Mutating a nanobody against GTP cyclohydrolase I

The target, GTP cyclohydrolase I from Calditrichota (possibly a single domain of it): MADDLIVIRDIPFYSLCEHHLLPFFGKVHLAYIPRQNKVSGFSAITRLVDIFSRRLQIQERLTRQIANALMQFLDPRGVLVIVDAQQLCVSMRGTKKDSVRTVTRATRGEISPDCLPLLGFKTS

The starting nanobody: QVQLQESGGGLVQAGGSLRLSCVASGRITSSNAMVWFRQAPGKERKFVAAIPRTGTMYAESVKGRFTISRDNAKNTVHLQMNSLKPEDTAVYYCHSVNLRTDEQYWGKGTQVTVSS

Predicted starting complex, target first:
């Protein structure tokens, strides 16, 4: 059987950066390759994202914690997690500078970055 | 378009309490993070408390003294402030982020002044 890839995009999150106590928020995108067709419902994965988001965080750590938890929860062959976020700018009245985004990525197991276009990102 | 209006600020003696309210003009759902910030004179706006999607988050300086709550049926979020200190003096701003659309909204603020 060819590898099956499950992609879940646009999972909303809101968290608080521990360094400056500034919120950062956006979307979590993830992909995994199930083992023996073990898949999860959407709500369980969004709940997992929420659990790690509602604590003091650093975006890179949030990304890694979600990836590690998915490896334990789903026992997949591989996982890719992307967190695409903006940090709240306290001077956001009437400006679009809040369009600056920070993207972090974590990969575990057997999964290729070639799946990045399915998540809406370029590989190069 | 959502408009946010804060109320409940005022002058209070140290050790006292105030309850802030923020009413939204448009529909607020569980997809909206609701947040309180504050800004002291000459300082940057700082995080106070939030209800992101579920649960609550607090700045360490207010934990145990302030309580955030929301009533989605009334499109309202509250900040109960107890054991107030002079360093809590600030303009308090209500903030909302629609986590589905990334739309952000700010209220105009309400003044809280805590005298010694």

The site was a largely hydrophobic stretch of target strands and loops, including Y14, L16, P23, F25 and L88, bordered by the charged K27, D50, R54 and R101. The nanobody met it with all three CDRs and part of its framework. Residues are numbered sequentially along each chain, not by an antibody scheme, and all mutations were in the nanobody. Every structure and binding effect described here was computed, not measured.

The first design, G55P+L99F, was predicted to bind far worse than the start. Binder G55 in CDR2 had only grazed target R54, while L99 in CDR3 had lain against target Y14 and F25 and made a backbone hydrogen bond to K27. The variant could not be placed reliably, and either the stiff proline or the bulky ring might have been responsible.

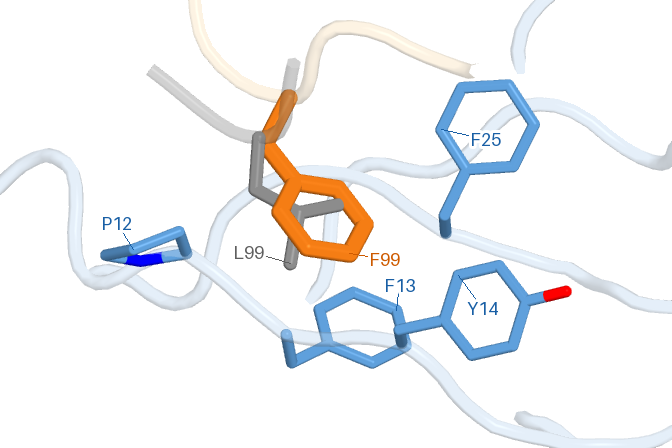
L99F near target P12, F13, Y14 and F25, with the old side chain gray, the new one orange and target residues blue. Dashes in these pictures mark polar contacts in a single prediction; the text goes by what most predictions agree on, which may be fewer bonds.

R100M, in CDR3, came out ahead in the prediction. The arginine had scarcely reached target K27, whereas methionine settled against P12, and binder D102 gained contact with F25. Replacing a positive charge near a lysine with a hydrophobic chain probably suited this spot. The design became the current lead.

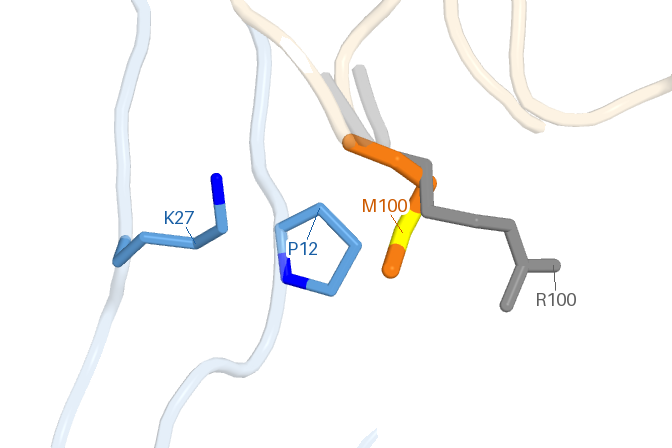
R100M with target P12 and K27.

T101S left the prediction about level with the lead and was not kept. Neither side chain at this CDR3 position touched the target consistently, so the lost methyl group apparently mattered little.

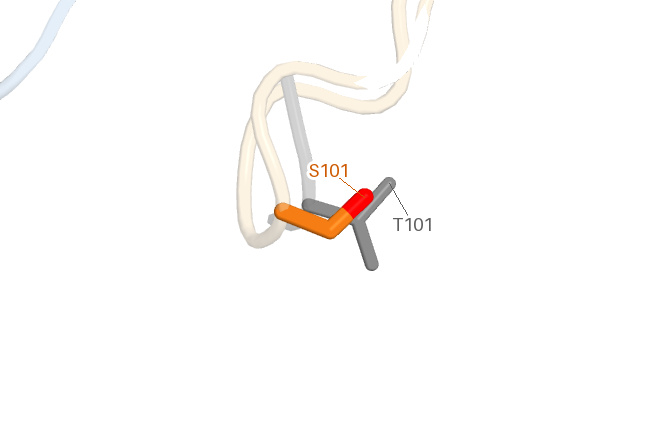
T101S, with no target residue close enough to be drawn.

With P52A, the modelled interface deteriorated sharply. The CDR2 proline had rested on target Y14, and without it no dependable binding mode emerged. Its ring may both cover the tyrosine and hold the loop in shape.

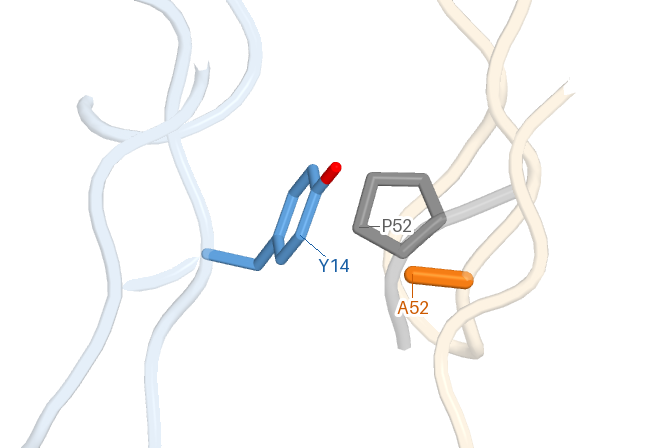
P52A, overlaid on the lead's pose, beside target Y14.

T54P made no appreciable difference to predicted binding and was set aside. The CDR2 threonine had hydrogen-bonded to target R54, and proline did so through its backbone, while binder M57 gained contact with S15. The hydroxyl therefore seemed dispensable.

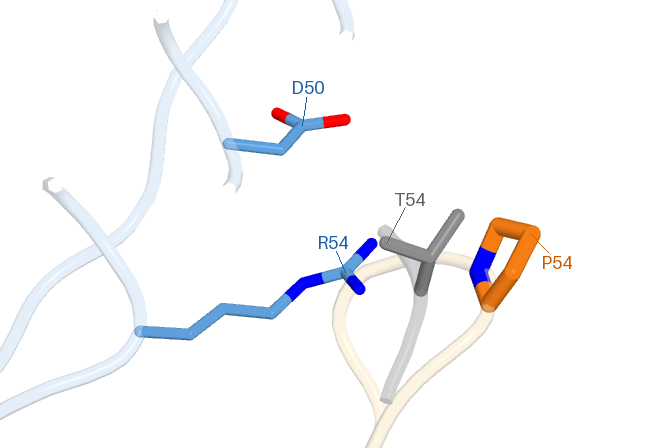
T54P with target D50 and R54.

M100D was expected to be a much weaker binder. The methionine had covered target P12, and the variant had no well-defined position on the target. Although K27 was nearby, aspartate fared badly, suggesting that this position benefits more from hydrophobic contact than from either charge.

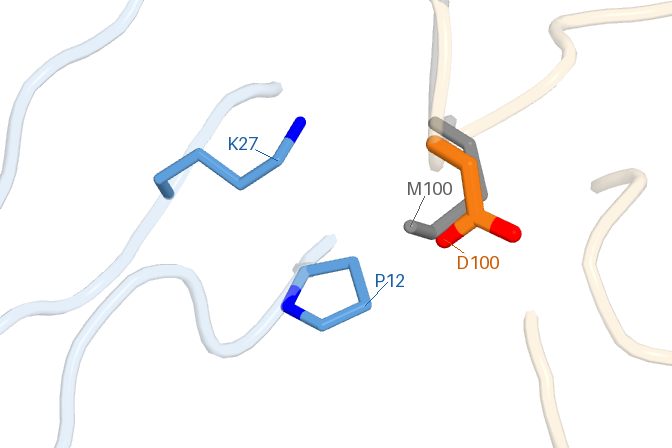
M100D with target P12 and K27.

L99I+D102N also fell far behind in the prediction. In CDR3, L99 had contacted target Y14, F25 and K27, and D102 had touched F25 and formed a salt bridge with R101. No trustworthy complex was obtained. Branching next to the backbone or the loss of the negative charge could each have done the damage.

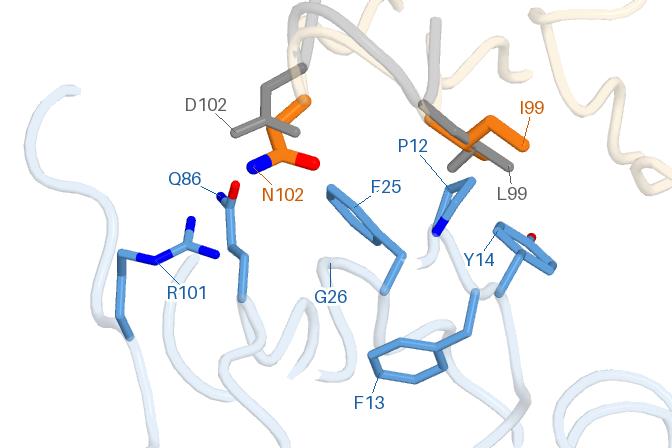
L99I+D102N with target residues including Y14, F25 and R101.

R53Y, in CDR2, was predicted to bind about as well as the lead and was not adopted. Arginine had contacted target P12 and formed a salt bridge with D50, but tyrosine only brushed them. Binder M57 and W106 picked up target S15 and M92, respectively. Either these gains compensated or the salt bridge was worth little.

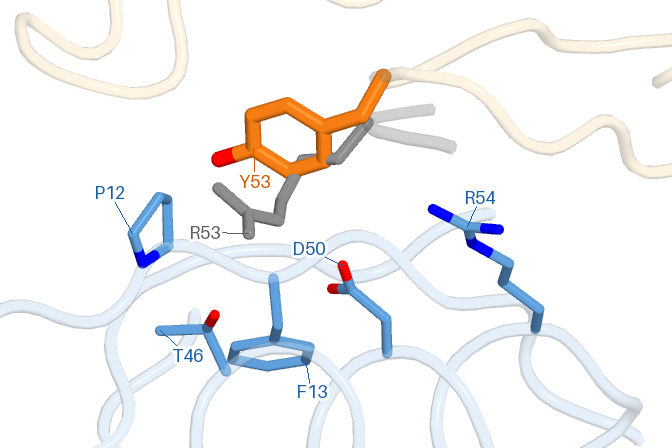
R53Y with target residues including P12, D50 and R54.

For M57W, predicted binding was far worse. The flexible CDR2 methionine had fitted against target L16 and R54, and the variant found no convincing placement. A broad, rigid indole was probably too large for that space.

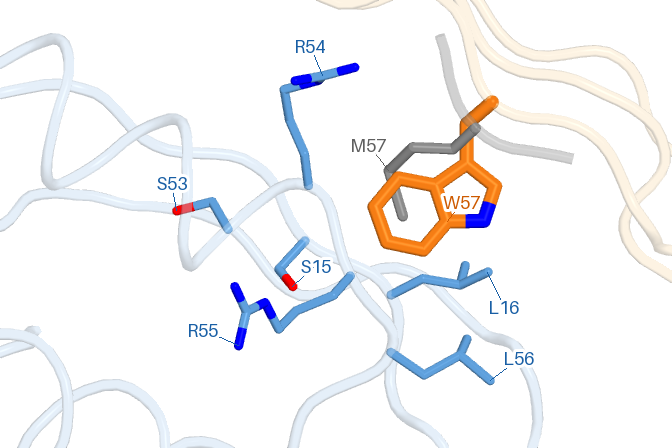
M57W with target residues including L16, R54 and R55.

Q104L came out well behind in the prediction. The CDR3 glutamine had lain against target F25, and with leucine the arrangement of the complex became uncertain. Leucine might seem a natural partner for phenylalanine, and the contacts did not explain the result.

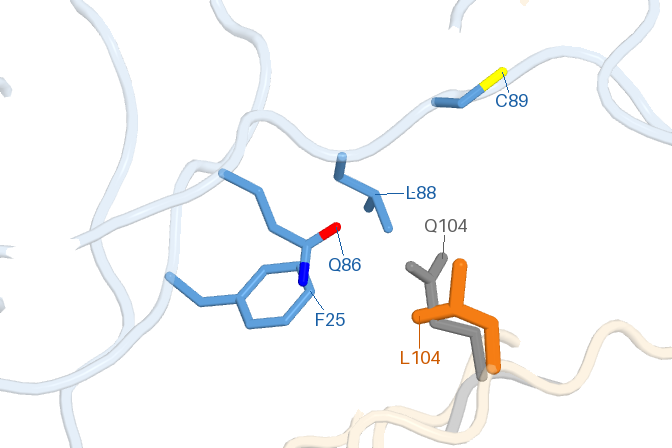
Q104L, overlaid on the lead's pose, with target F25, Q86, L88 and C89.

With V35Q+D102E, the modelled interface improved. Valine in CDR1 had simply touched target Y14, and glutamine added a hydrogen bond to it. The longer acid in CDR3 kept the F25 contact and R101 salt bridge, and also formed a salt bridge with K27 and a hydrogen bond to Q86. Binder F47, A50 and W106 gained contacts, while R53 lost its P12 contact and D50 salt bridge. The new polar bonds plausibly helped, though neither mutation could be credited alone. Both joined R100M in the current lead.

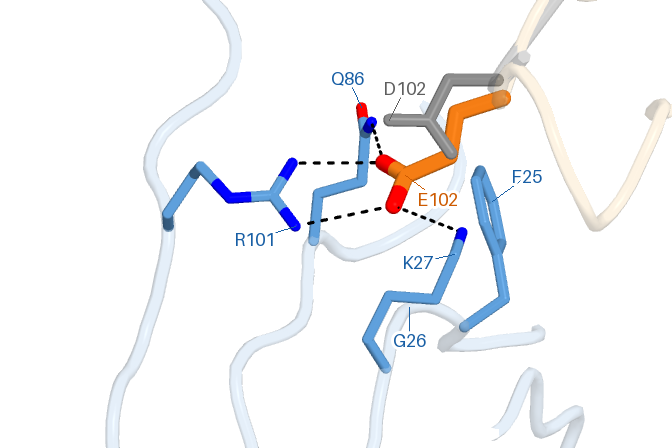
D102E with target F25, G26, K27, Q86 and R101.

L99I+E102V was predicted to bind much worse than this lead. It altered the leucine against target Y14 and F25 and removed the carboxylate serving K27, Q86 and R101, and no reliable complex resulted. As with L99I+D102N, the effect of the isoleucine could not be separated from that of the missing acid.

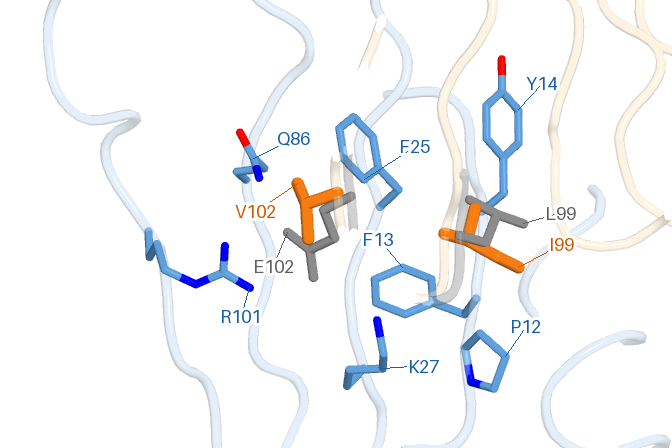
L99I+E102V, overlaid on the lead's pose, with target residues including Y14, F25, K27 and R101.

V97I+L99F was expected to be a weaker binder. In CDR3, isoleucine kept valine's contacts with target Y14 and F25 and added P23. Phenylalanine retained Y14 and the backbone bond to K27 but left F25 for P12 and F13. Despite some gains elsewhere, binder F37 and F47 lost target P23, and A50 lost Y14. The extra bulk may have displaced the framework.

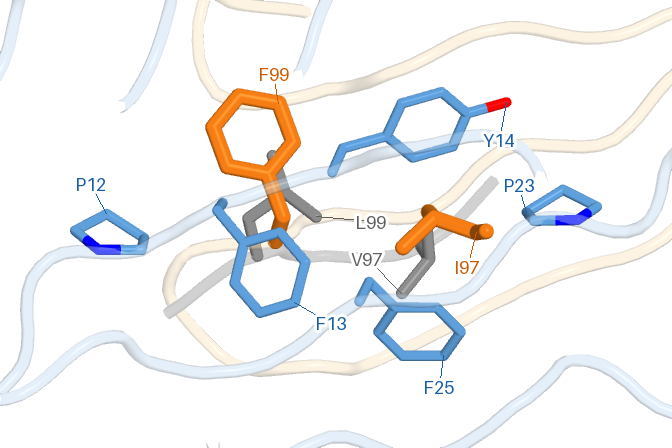
V97I+L99F with target P12, F13, Y14, P23 and F25.

Q35F+G55Y dropped far behind in the prediction. It removed the glutamine that hydrogen-bonded to target Y14 and put a large ring in place of the glycine near R54. With no credible placement, the cause remained open, although both designs that replaced G55 had now fared badly.

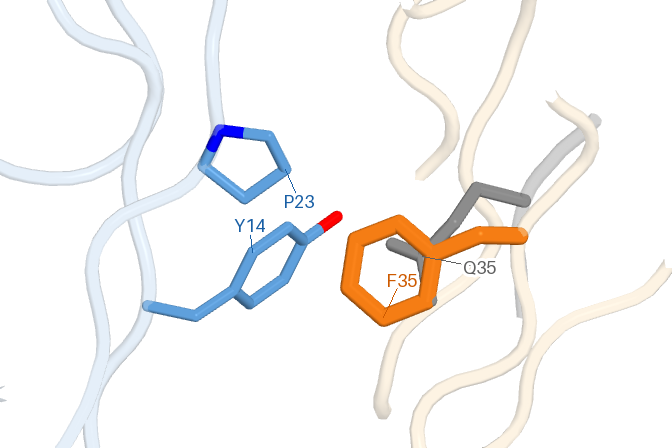
Q35F with target Y14 and P23.

The modelled interface deteriorated greatly with A33D+T54L. Alanine in CDR1 had sat against target Y14, which aspartate hardly reached. Leucine lay against R54 and kept the backbone bond to it, but lost threonine's other hydrogen bond. Amid other shifts, binder F37 lost target L88 and V90. Since position 54 had tolerated proline, the charge beside Y14 was the likelier cause, though it was not tested alone.

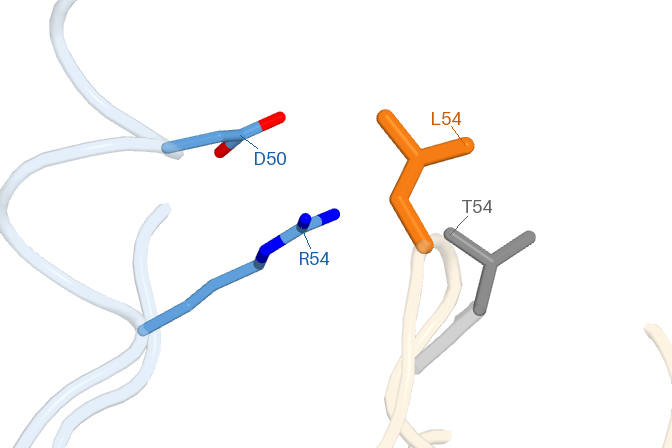
T54L with target D50 and R54.

V97F was predicted to bind far worse. Valine had touched both target Y14 and F25, but phenylalanine met only F25. Binder W106 gained M92, yet M100 lost a backbone hydrogen bond to K27, and E102 lost its links to K27 and Q86. The ring probably pushed CDR3 out of position, consistent with the milder setback of the design containing V97I.

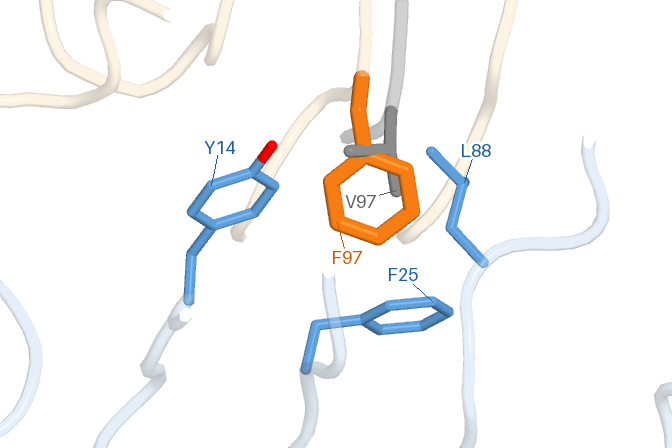
V97F with target Y14, F25 and L88.

Q35T was expected to be a stronger binder and became the current lead. Threonine kept the hydrogen bond to target Y14 without glutamine's wider contact with that residue, and binder M57 regained contact with R54. A compact polar side chain may supply this bond with less crowding.

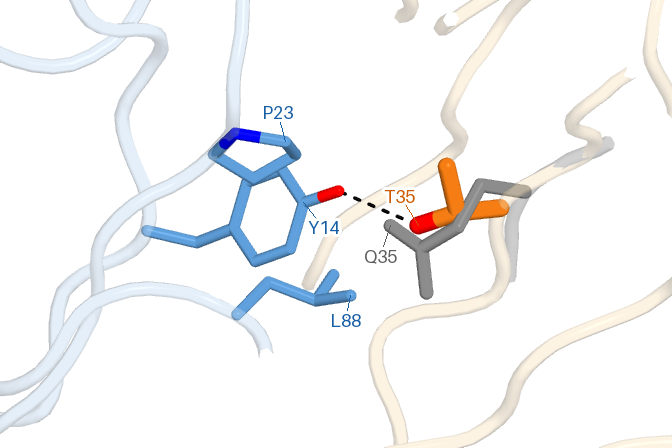
Q35T with target Y14, P23 and L88.

That design was the best overall. It carried V35T+R100M+D102E relative to the start and was predicted to bind far better, with a confidently modelled interface.

Its sequence: QVQLQESGGGLVQAGGSLRLSCVASGRITSSNAMTWFRQAPGKERKFVAAIPRTGTMYAESVKGRFTISRDNAKNTVHLQMNSLKPEDTAVYYCHSVNLMTEEQYWGKGTQVTVSS

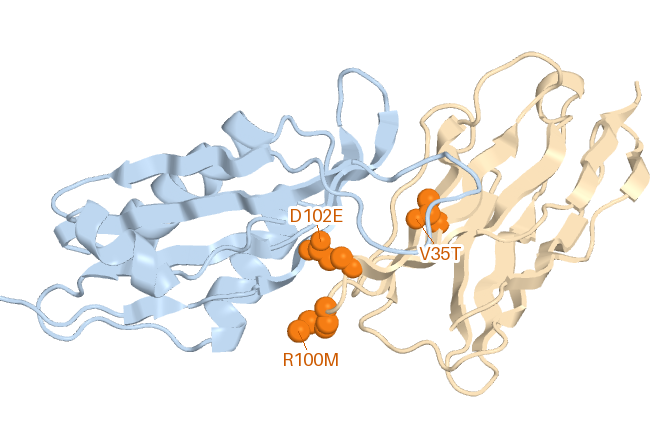
The final complex, with the target pale blue, the nanobody pale orange and side chains that differ from the start as orange spheres.

The predictions favor a binder that surrounds target Y14 and F25 with modestly sized side chains: A33, P52, V97 and L99, together with Q104 against F25 and a small hydrogen-bonding residue, such as threonine, at 35. They favor a hydrophobic chain at 100 against target P12, a flexible methionine at 57 against L16 and R54, and glutamate at 102 to reach K27, Q86 and R101. Framework aromatics F37, F47 and W106 cover the hydrophobic patch around target P23, L88, V90 and M92. Binder positions 53, 54 and 101 each tolerated a substitution without predicted gain.

The predictions argue against large rings at 57 or 97, an acid at 100, and the replacements P52A and Q104L. Replacing G55 or L99, charging position 33, placing a ring at 35 and neutralizing 102 also look unfavorable, although these were tested only in pairs.